Student: How does a binder grip a site where tyrosine rings and bare glycine backbone lie among lysines and arginines, so that greasy and charged surfaces must be met together? The target is a head-tail adaptor protein from Hyphomicrobiales, and the design is a 75-residue minibinder.

Target sequence: MSETTFMKVDGLEGDAREPRDYVGWFKVEKFTWDRAENIQFGEGKDVDAIVTIAGGKYASPFYKFRTSHESINRVELHVIDRGNLEQSIELSDVVVIDYGRAGETKLKTQLIELRLNATRALVKGG

Starting binder: SNFSLKDVDFDFFRGFDGPEEDEFPLNNLNDLFDLFDREHFVKQGKEMLKRLKEVLSKRLYERFKAEFEERKKAL

Co-folded model of the target and the binder:
């Protein structure tokens, strides 16, 4: 069993090289939602996506975005389960509000946890 | 540009002490040069070196300093 999540980020090249449909996307090791504004989300609209990716040269631009507070126009996530697209998520006007170390893989690759605040999320499927 | 060195999370870099081929976290640091004001590049770089000296290992610090010096030549 495994879900596999891929993330496409406007203007950035990701580390995924397979499958063919996701070349240039980021491979996401873990994805969860955080509704920090649960009391307000009926009206607030903001959402936080918590995304873990491999550190290194493909992840480093996110540190720059976090530091500059510059927004990213669009981020897409595709959740794949057993080869099938189970969920498609589109995040708009994304700001990286946190960039932290989140442990290592078995191969000693540093994992990076991103907190992505989006003005809007459109979720399909699931 | 509204870049300020106070927006840099220097504590993120604390504790990295890997082998020589470890380009991480240098990639994160090198990307920050894109945020520097061209007019204040040398000043911002020197302050960044001062702050990084307190959190990076000597090996990583010297590698970052060398990259800063190379970029300074390109001004």
């Amino acid at each position: 069993m495994s879900e596999t999540t891929f993330m496409k980020v406007d203007g950035l090249e990701g580390d995924a090289r397979e499958p063919r449909d996701y070349v240039g996307w980021f491979k996401v090791e873990k994805f969860t939602w955080d509704r920090a504004e649960n009391i307000q989300f009926g009206e607030g609209k903001d959402v936080d996506a918590i995304v873990t990716i491999a550190g290194g040269k493909y992840a480093s631009p996110f540190y720059k975005f976090r530091t500059s507070h510059e927004s990213i126009n669009r981020v897409e996530l595709h959740v794949i389960d057993r080869g099938n697209l189970e969920q498609s998520i589109e995040l708009s006007d994304v700001v990286v509000i946190d960039y932290g170390r989140a442990g290592e893989t078995k191969l000693k690759t540093q994992l990076i946890e991103l907190r992505l605040n989006a003005t809007r999320a459109l979720v399909k499927g699931g | 540009s509204n870049f300020s060195l106070k927006d840099v999370d220097f504590d993120f870099f604390r504790g990295f002490d890997g082998p020589e081929e470890d380009e991480f976290p240098l990639n994160n640091l090198n990307d920050l040069f894109d945020l520097f004001d061209r007019e204040h590049f040398v000043k911002q770089g020197k302050e960044m070196l001062k702050r990084l000296k307190e959190v990076l290992s000597k090996r990583l610090y010297e590698r970052f300093k060398a990259e800063f010096e190379e970029r300074k030549k390109a001004l």

Tutor: Every structure and binding effect here is a computed prediction, not an experimental finding. Each variant makes one or two swaps in the template, meaning the best binder so far.

Student: Binder Asp31, in the first helix, hydrogen-bonds to target Ser60 and rests against Lys64. Should I worry that D31N might wreck binding?

Tutor: No, it is predicted to enhance binding, and this variant becomes the template. Asn31 stays against target Lys64, while the hydrogen bond to Ser60 passes to binder Asn28. A neutral amide may be easier to bury here than an acid.

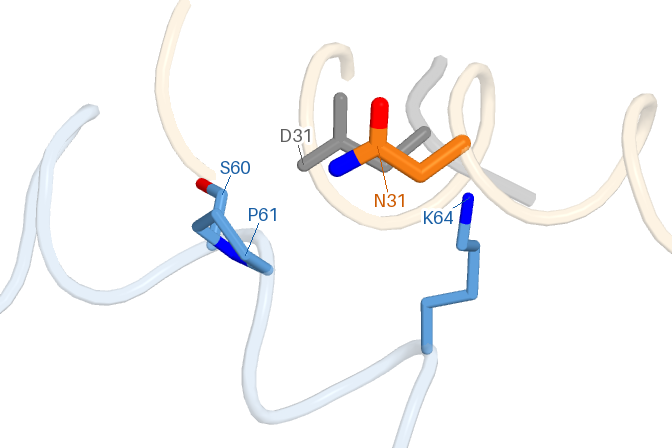
D31N beside target Ser60 and Lys64, with the old side chain gray, the new one orange and target residues blue. Dashes in these pictures mark polar contacts in a single prediction; only those that persist from model to model count as bonds in the text.

Student: Binder Asn28 now hydrogen-bonds to target Ser60 and Tyr99 and touches Tyr63, while binder Asn31 meets target Lys64. Would N28D with N31S be worth keeping?

Tutor: No, predicted binding declines. Asp28 keeps the bond to target Tyr99 but loses the one to Ser60, whose backbone bonds to binder Ser31. A charge against the tyrosines may be costly, though either swap could be responsible.

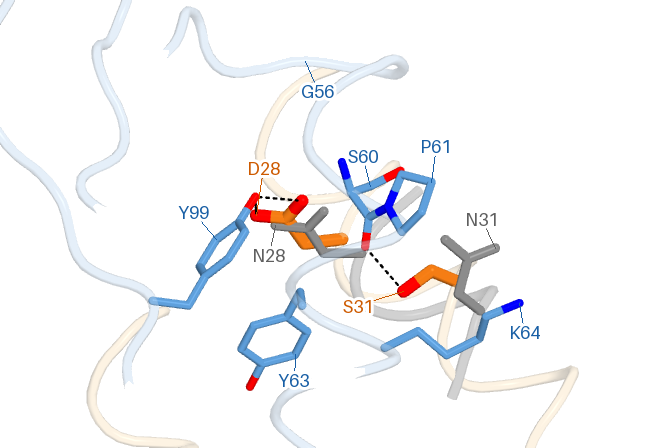
N28D and N31S with target Ser60, Tyr63, Lys64 and Tyr99.

Student: Binder Glu21, in a loop, sits near the like charge of target Glu104. Is E21R a downgrade?

Tutor: Yes, a large predicted downgrade, with no reliable bound arrangement. Replacing repulsion with attraction sounds helpful, so the contacts don't explain this.

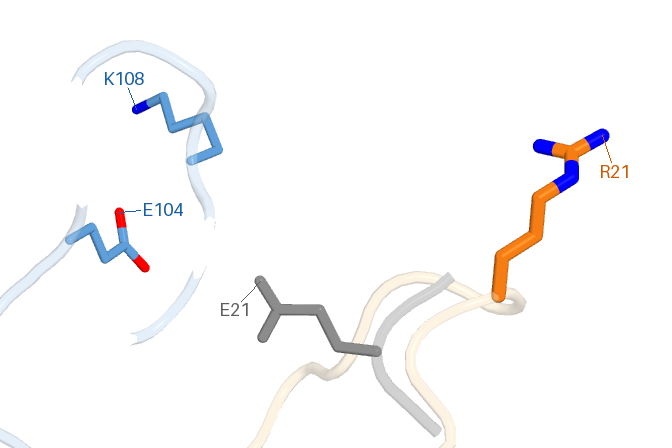
E21R laid onto the template's pose, near target Glu104 and Lys108.

Student: The binder's loop residue Val8 grazes target Tyr63, Arg66 and Thr67, and its helical Asp34 forms a salt bridge with target Lys64. Does V8F with D34E reduce the hold?

Tutor: Yes, the modelled hold is greatly reduced, and the binder's placement becomes uncertain. The ring may crowd the loop, or the longer acid may fit the bridge poorly.

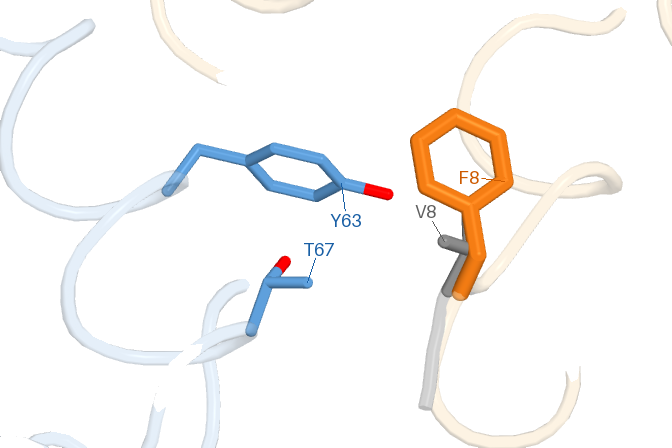
V8F beside target Tyr63 and Thr67.

Student: In the binder's loop, Phe3 touches target Thr67 and Phe16 lies against target Arg101. Is F3L with F16H worth synthesizing for tighter binding?

Tutor: No, it is expected to bind far worse, and no convincing complex emerges. One or both phenyl rings probably help seat the loop.

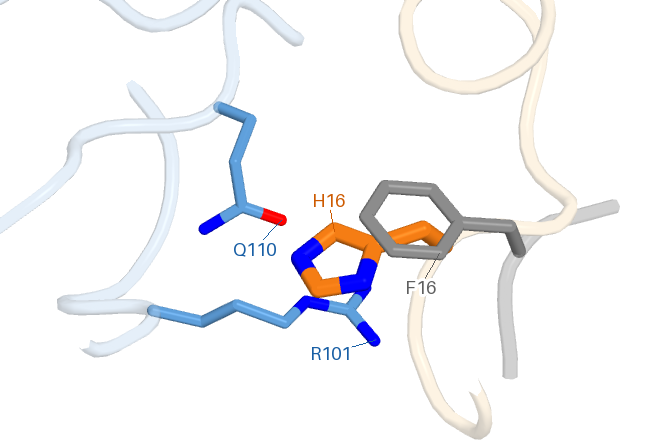
F16H overlaid on the template's pose, with target Arg101 and Gln110.

Student: On the binder's helix, Leu32 covers target Tyr63 and Thr67, and Leu35 covers target Lys64, Thr67 and Ser68. Should I fear for binding with L32D and L35V?

Tutor: Yes, binding is predicted to worsen sharply, leaving no dependable pose. Burying an acid and shortening its neighbor plausibly spoils a hydrophobic patch.

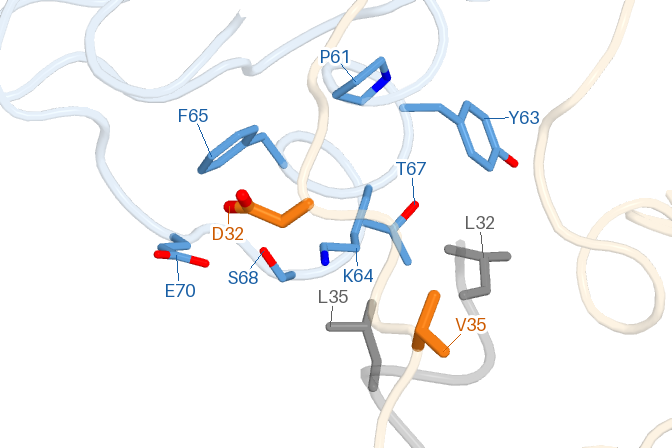
L32D and L35V laid onto the template's pose, with target Tyr63, Lys64, Thr67 and Ser68.

Student: Binder Asn27 just brushes target Lys57 and Ser60, while binder Asn28 bonds to target Ser60 and Tyr99. If N27D and N28I were adopted, would they be worth keeping?

Tutor: Yes, predicted binding improves, and both join D31N in the template. Ile28 nestles against target Ser60, Tyr63 and Tyr99 without hydrogen bonds. Binder Phe24 now reaches that serine, and binder Asn31 bonds to it. Asp27 remains peripheral. Nonpolar cover may suit the tyrosines, and an acid may suit target Lys57, but neither swap can be credited alone.

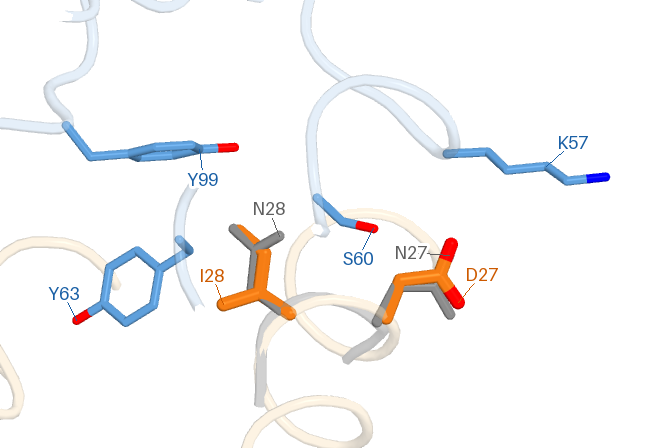
N27D and N28I with target Lys57, Ser60, Tyr63 and Tyr99.

Student: Binder Leu32 still spans target Tyr63 and Thr67. Should L32V count as a downgrade from the new template?

Tutor: Yes, a predicted downgrade. Val32 keeps target Tyr63 but loses Thr67, and binder Asp34 loses its salt bridge. Valine seems too short, or branched too near the backbone, to span the patch.

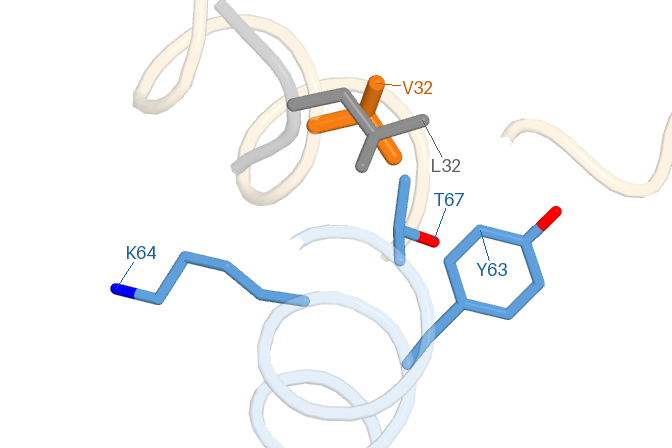
L32V with target Tyr63, Lys64 and Thr67.

Student: Binder Phe12 reaches from the loop to target Tyr63, Tyr99, Gly100, Arg101 and Ile112. Does F12D loosen the grip?

Tutor: Yes, the computed grip is much weaker, with no trustworthy placement. Despite the arginine, this pocket is largely nonpolar and probably cannot repay the cost of stripping water from an acid.

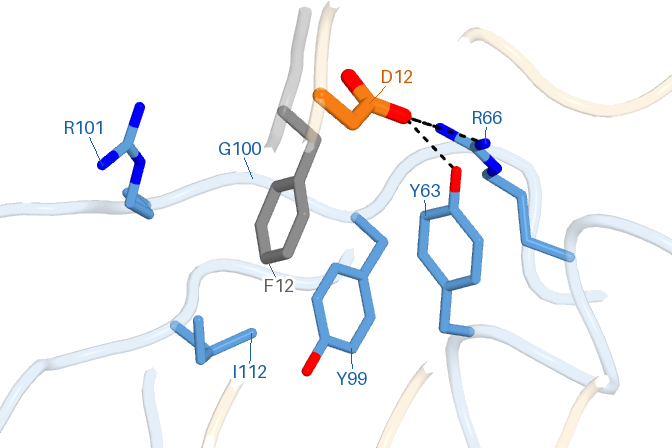
F12D among target Tyr63, Tyr99, Gly100, Arg101 and Ile112.

Student: Helical binder Phe24 lies over target Gly55, Gly56, Ser60, Tyr99 and Ile112, and binder Ile28 meets target Ser60, Tyr63 and Tyr99. Is F24Y with I28L worth making?

Tutor: No, it is predicted to bind far worse. Tyr24 hydrogen-bonds to target Tyr99 but leaves Ser60, Leu28 keeps the same partners, and binder Phe12 loses target Ile112. The hydroxyl or the altered branching may disturb a close fit.

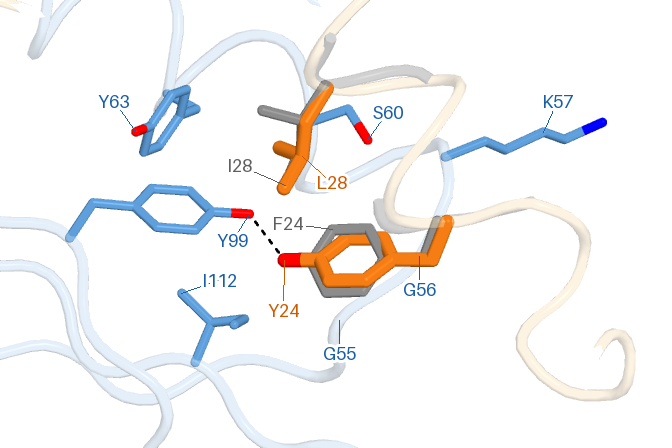
F24Y and I28L with target Gly55, Gly56, Ser60, Tyr63, Tyr99 and Ile112.

Student: Binder Val8 skims target Tyr63, Arg66 and Thr67, as binder Asp27 does target Lys57 and Ser60. Should V8I with D27N worry me?

Tutor: Yes, binding is predicted to worsen. Both new residues stay marginal, while binder Phe24 and Asn31 lose their contacts with target Ser60. Removing a negative charge near the lysine might matter, but the cause is unclear.

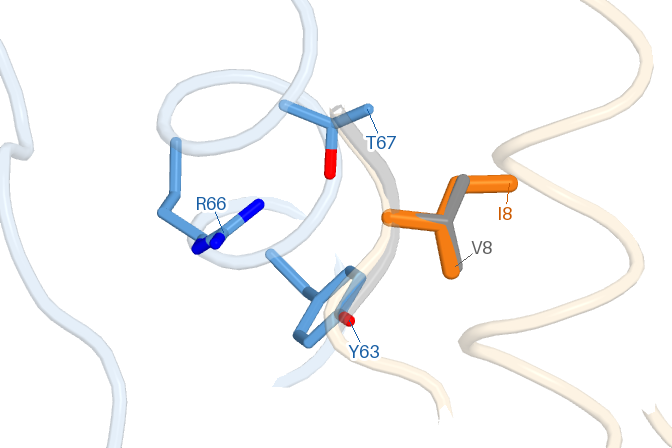
V8I near target Tyr63, Arg66 and Thr67.

Student: Binder Ile28 sits against target Ser60 and both tyrosines, and binder Asp34 pairs with target Lys64. Would I28L with D34T deserve keeping?

Tutor: No, modelled binding declines. Leu28 retains those neighbors, but Thr34 hardly reaches target Lys64, and binder Asn31 slips off it too. The lost salt bridge is a plausible cause, though leucine may contribute.

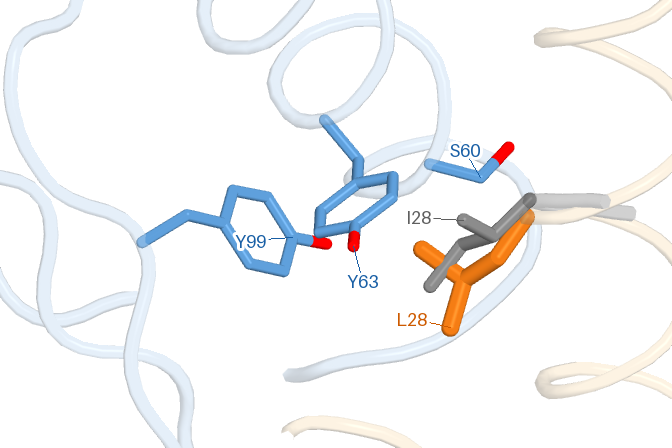
I28L against target Ser60, Tyr63 and Tyr99.

Student: Binder Phe24 covers the target's glycine pair, Ser60, Tyr99 and Ile112. Is F24S a step down?

Tutor: Yes, a large one in predicted binding. Ser24 touches only target Gly56, and binder Phe12 loses target Ile112. Glycines expose flat backbone, which a ring can presumably cover far better than serine.

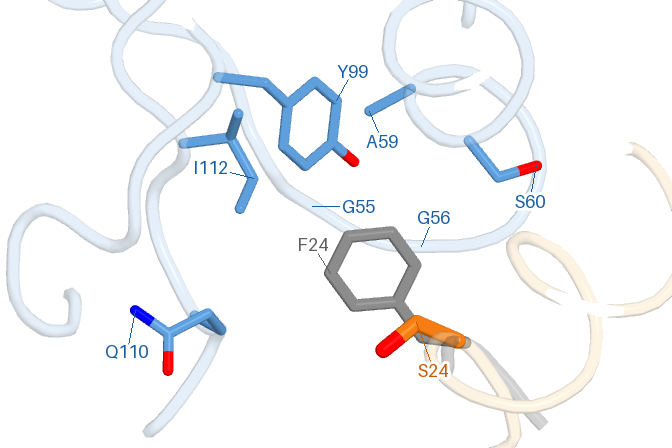
F24S with target Gly55, Gly56, Ser60, Tyr99 and Ile112.

Student: Binder Phe12 and Phe24 both touch target Tyr99 and Ile112. Does F12M with F24H reduce the hold?

Tutor: Yes, the predicted hold falls steeply. Met12 misses target Gly100 and Ile112. His24 hydrogen-bonds to target Tyr99 and the Gly56 backbone, but these bonds apparently cannot make up for replacing both phenyl rings.

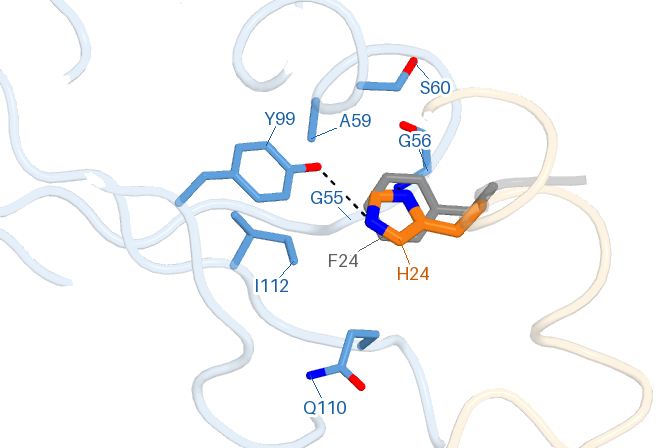
F24H with target Gly55, Gly56, Tyr99 and Ile112.

Student: Binder Asn31 bonds to target Ser60 and touches Lys64, while binder Leu32 meets target Tyr63 and Thr67. Is N31E with L32I worth synthesizing?

Tutor: No, expected binding is far worse. Glu31 lies along target Ser60, Pro61 and Lys64 without the hydrogen bond, and Ile32 loses target Thr67, as valine does. The returning acid, the early branching or both may be responsible.

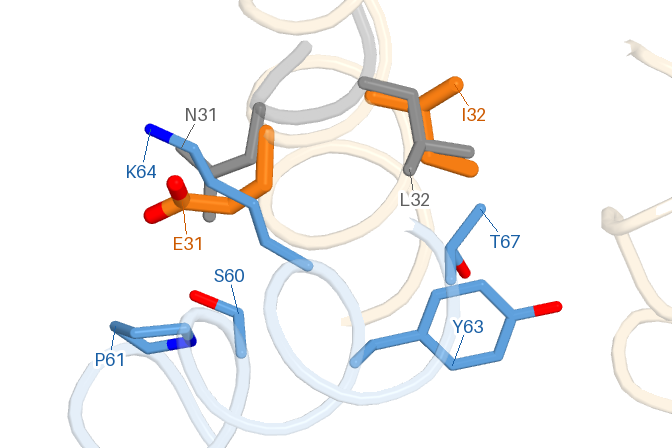
N31E and L32I with target Ser60, Pro61, Tyr63, Lys64 and Thr67.

Student: Binder Phe16 leans on target Arg101 alone. Might F16V wreck binding?

Tutor: Yes, binding is predicted to worsen greatly. Val16 scarcely reaches the arginine. An aromatic face can stack against arginine's flat charged group, and valine probably offers no substitute.

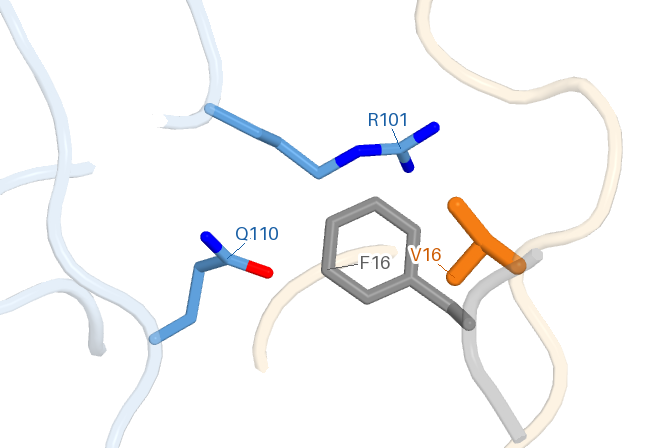
F16V beside target Arg101 and Gln110.

Student: Binder Asp7, in the loop, makes a backbone hydrogen bond with target Arg66. Would D7F be worth adopting?

Tutor: No, computed binding declines. Phe7 keeps that bond and adds contact with target His69, while binder Asn31 loses its bond to target Ser60. The local contacts don't explain the decline.

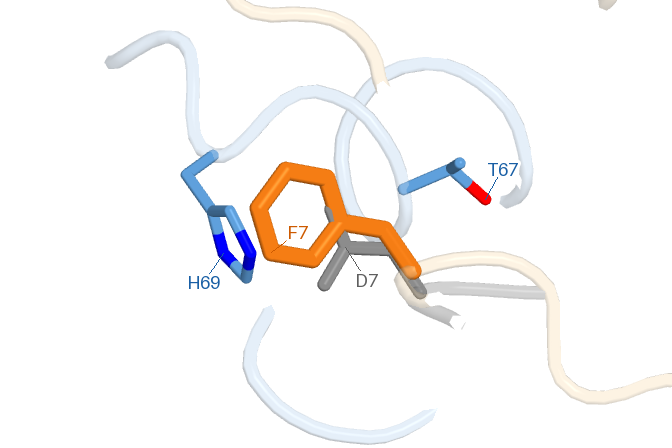
D7F near target Thr67 and His69.

Student: Which design is best overall?

Tutor: The template carrying D31N, N27D and N28I. It is predicted to bind far better than the start, with a confidently modelled interface.

Final binder: SNFSLKDVDFDFFRGFDGPEEDEFPLDILNNLFDLFDREHFVKQGKEMLKRLKEVLSKRLYERFKAEFEERKKAL

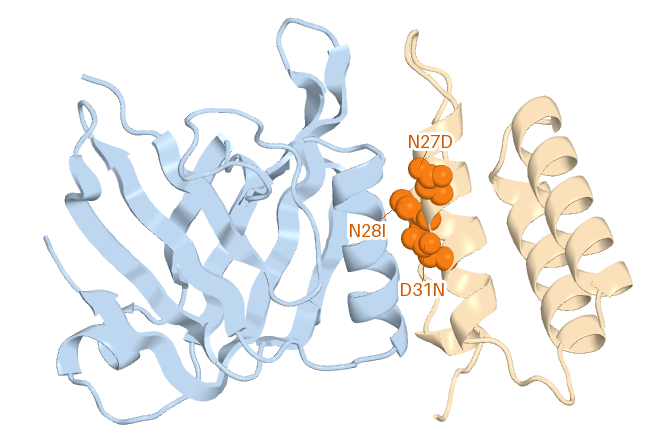
The final complex, with the target pale blue, the binder pale orange and the side chains from N27D, N28I and D31N as orange spheres.

Student: So what does this target want from a binder?

Tutor: The predictions favor a nonpolar center built on three binder phenylalanines: Phe12 in the pocket by target Tyr63 and Tyr99, Phe16 against target Arg101, and Phe24 over the target's glycine pair. Along the binder's helix, they favor Ile28 against the tyrosines, Leu32 reaching target Thr67, and Leu35 alongside.

At the rim, they favor the binder's neutral Asn31 by target Ser60, its Asp34 paired with target Lys64, and its Asp27 near target Lys57. The preferences at binder positions 27, 28, 34 and 35 are less certain, since those change only in paired swaps.

They disfavor shrinking the rings, putting acids in the nonpolar center, placing valine or isoleucine at binder position 32, and giving up close hydrophobic fit for extra hydrogen bonds.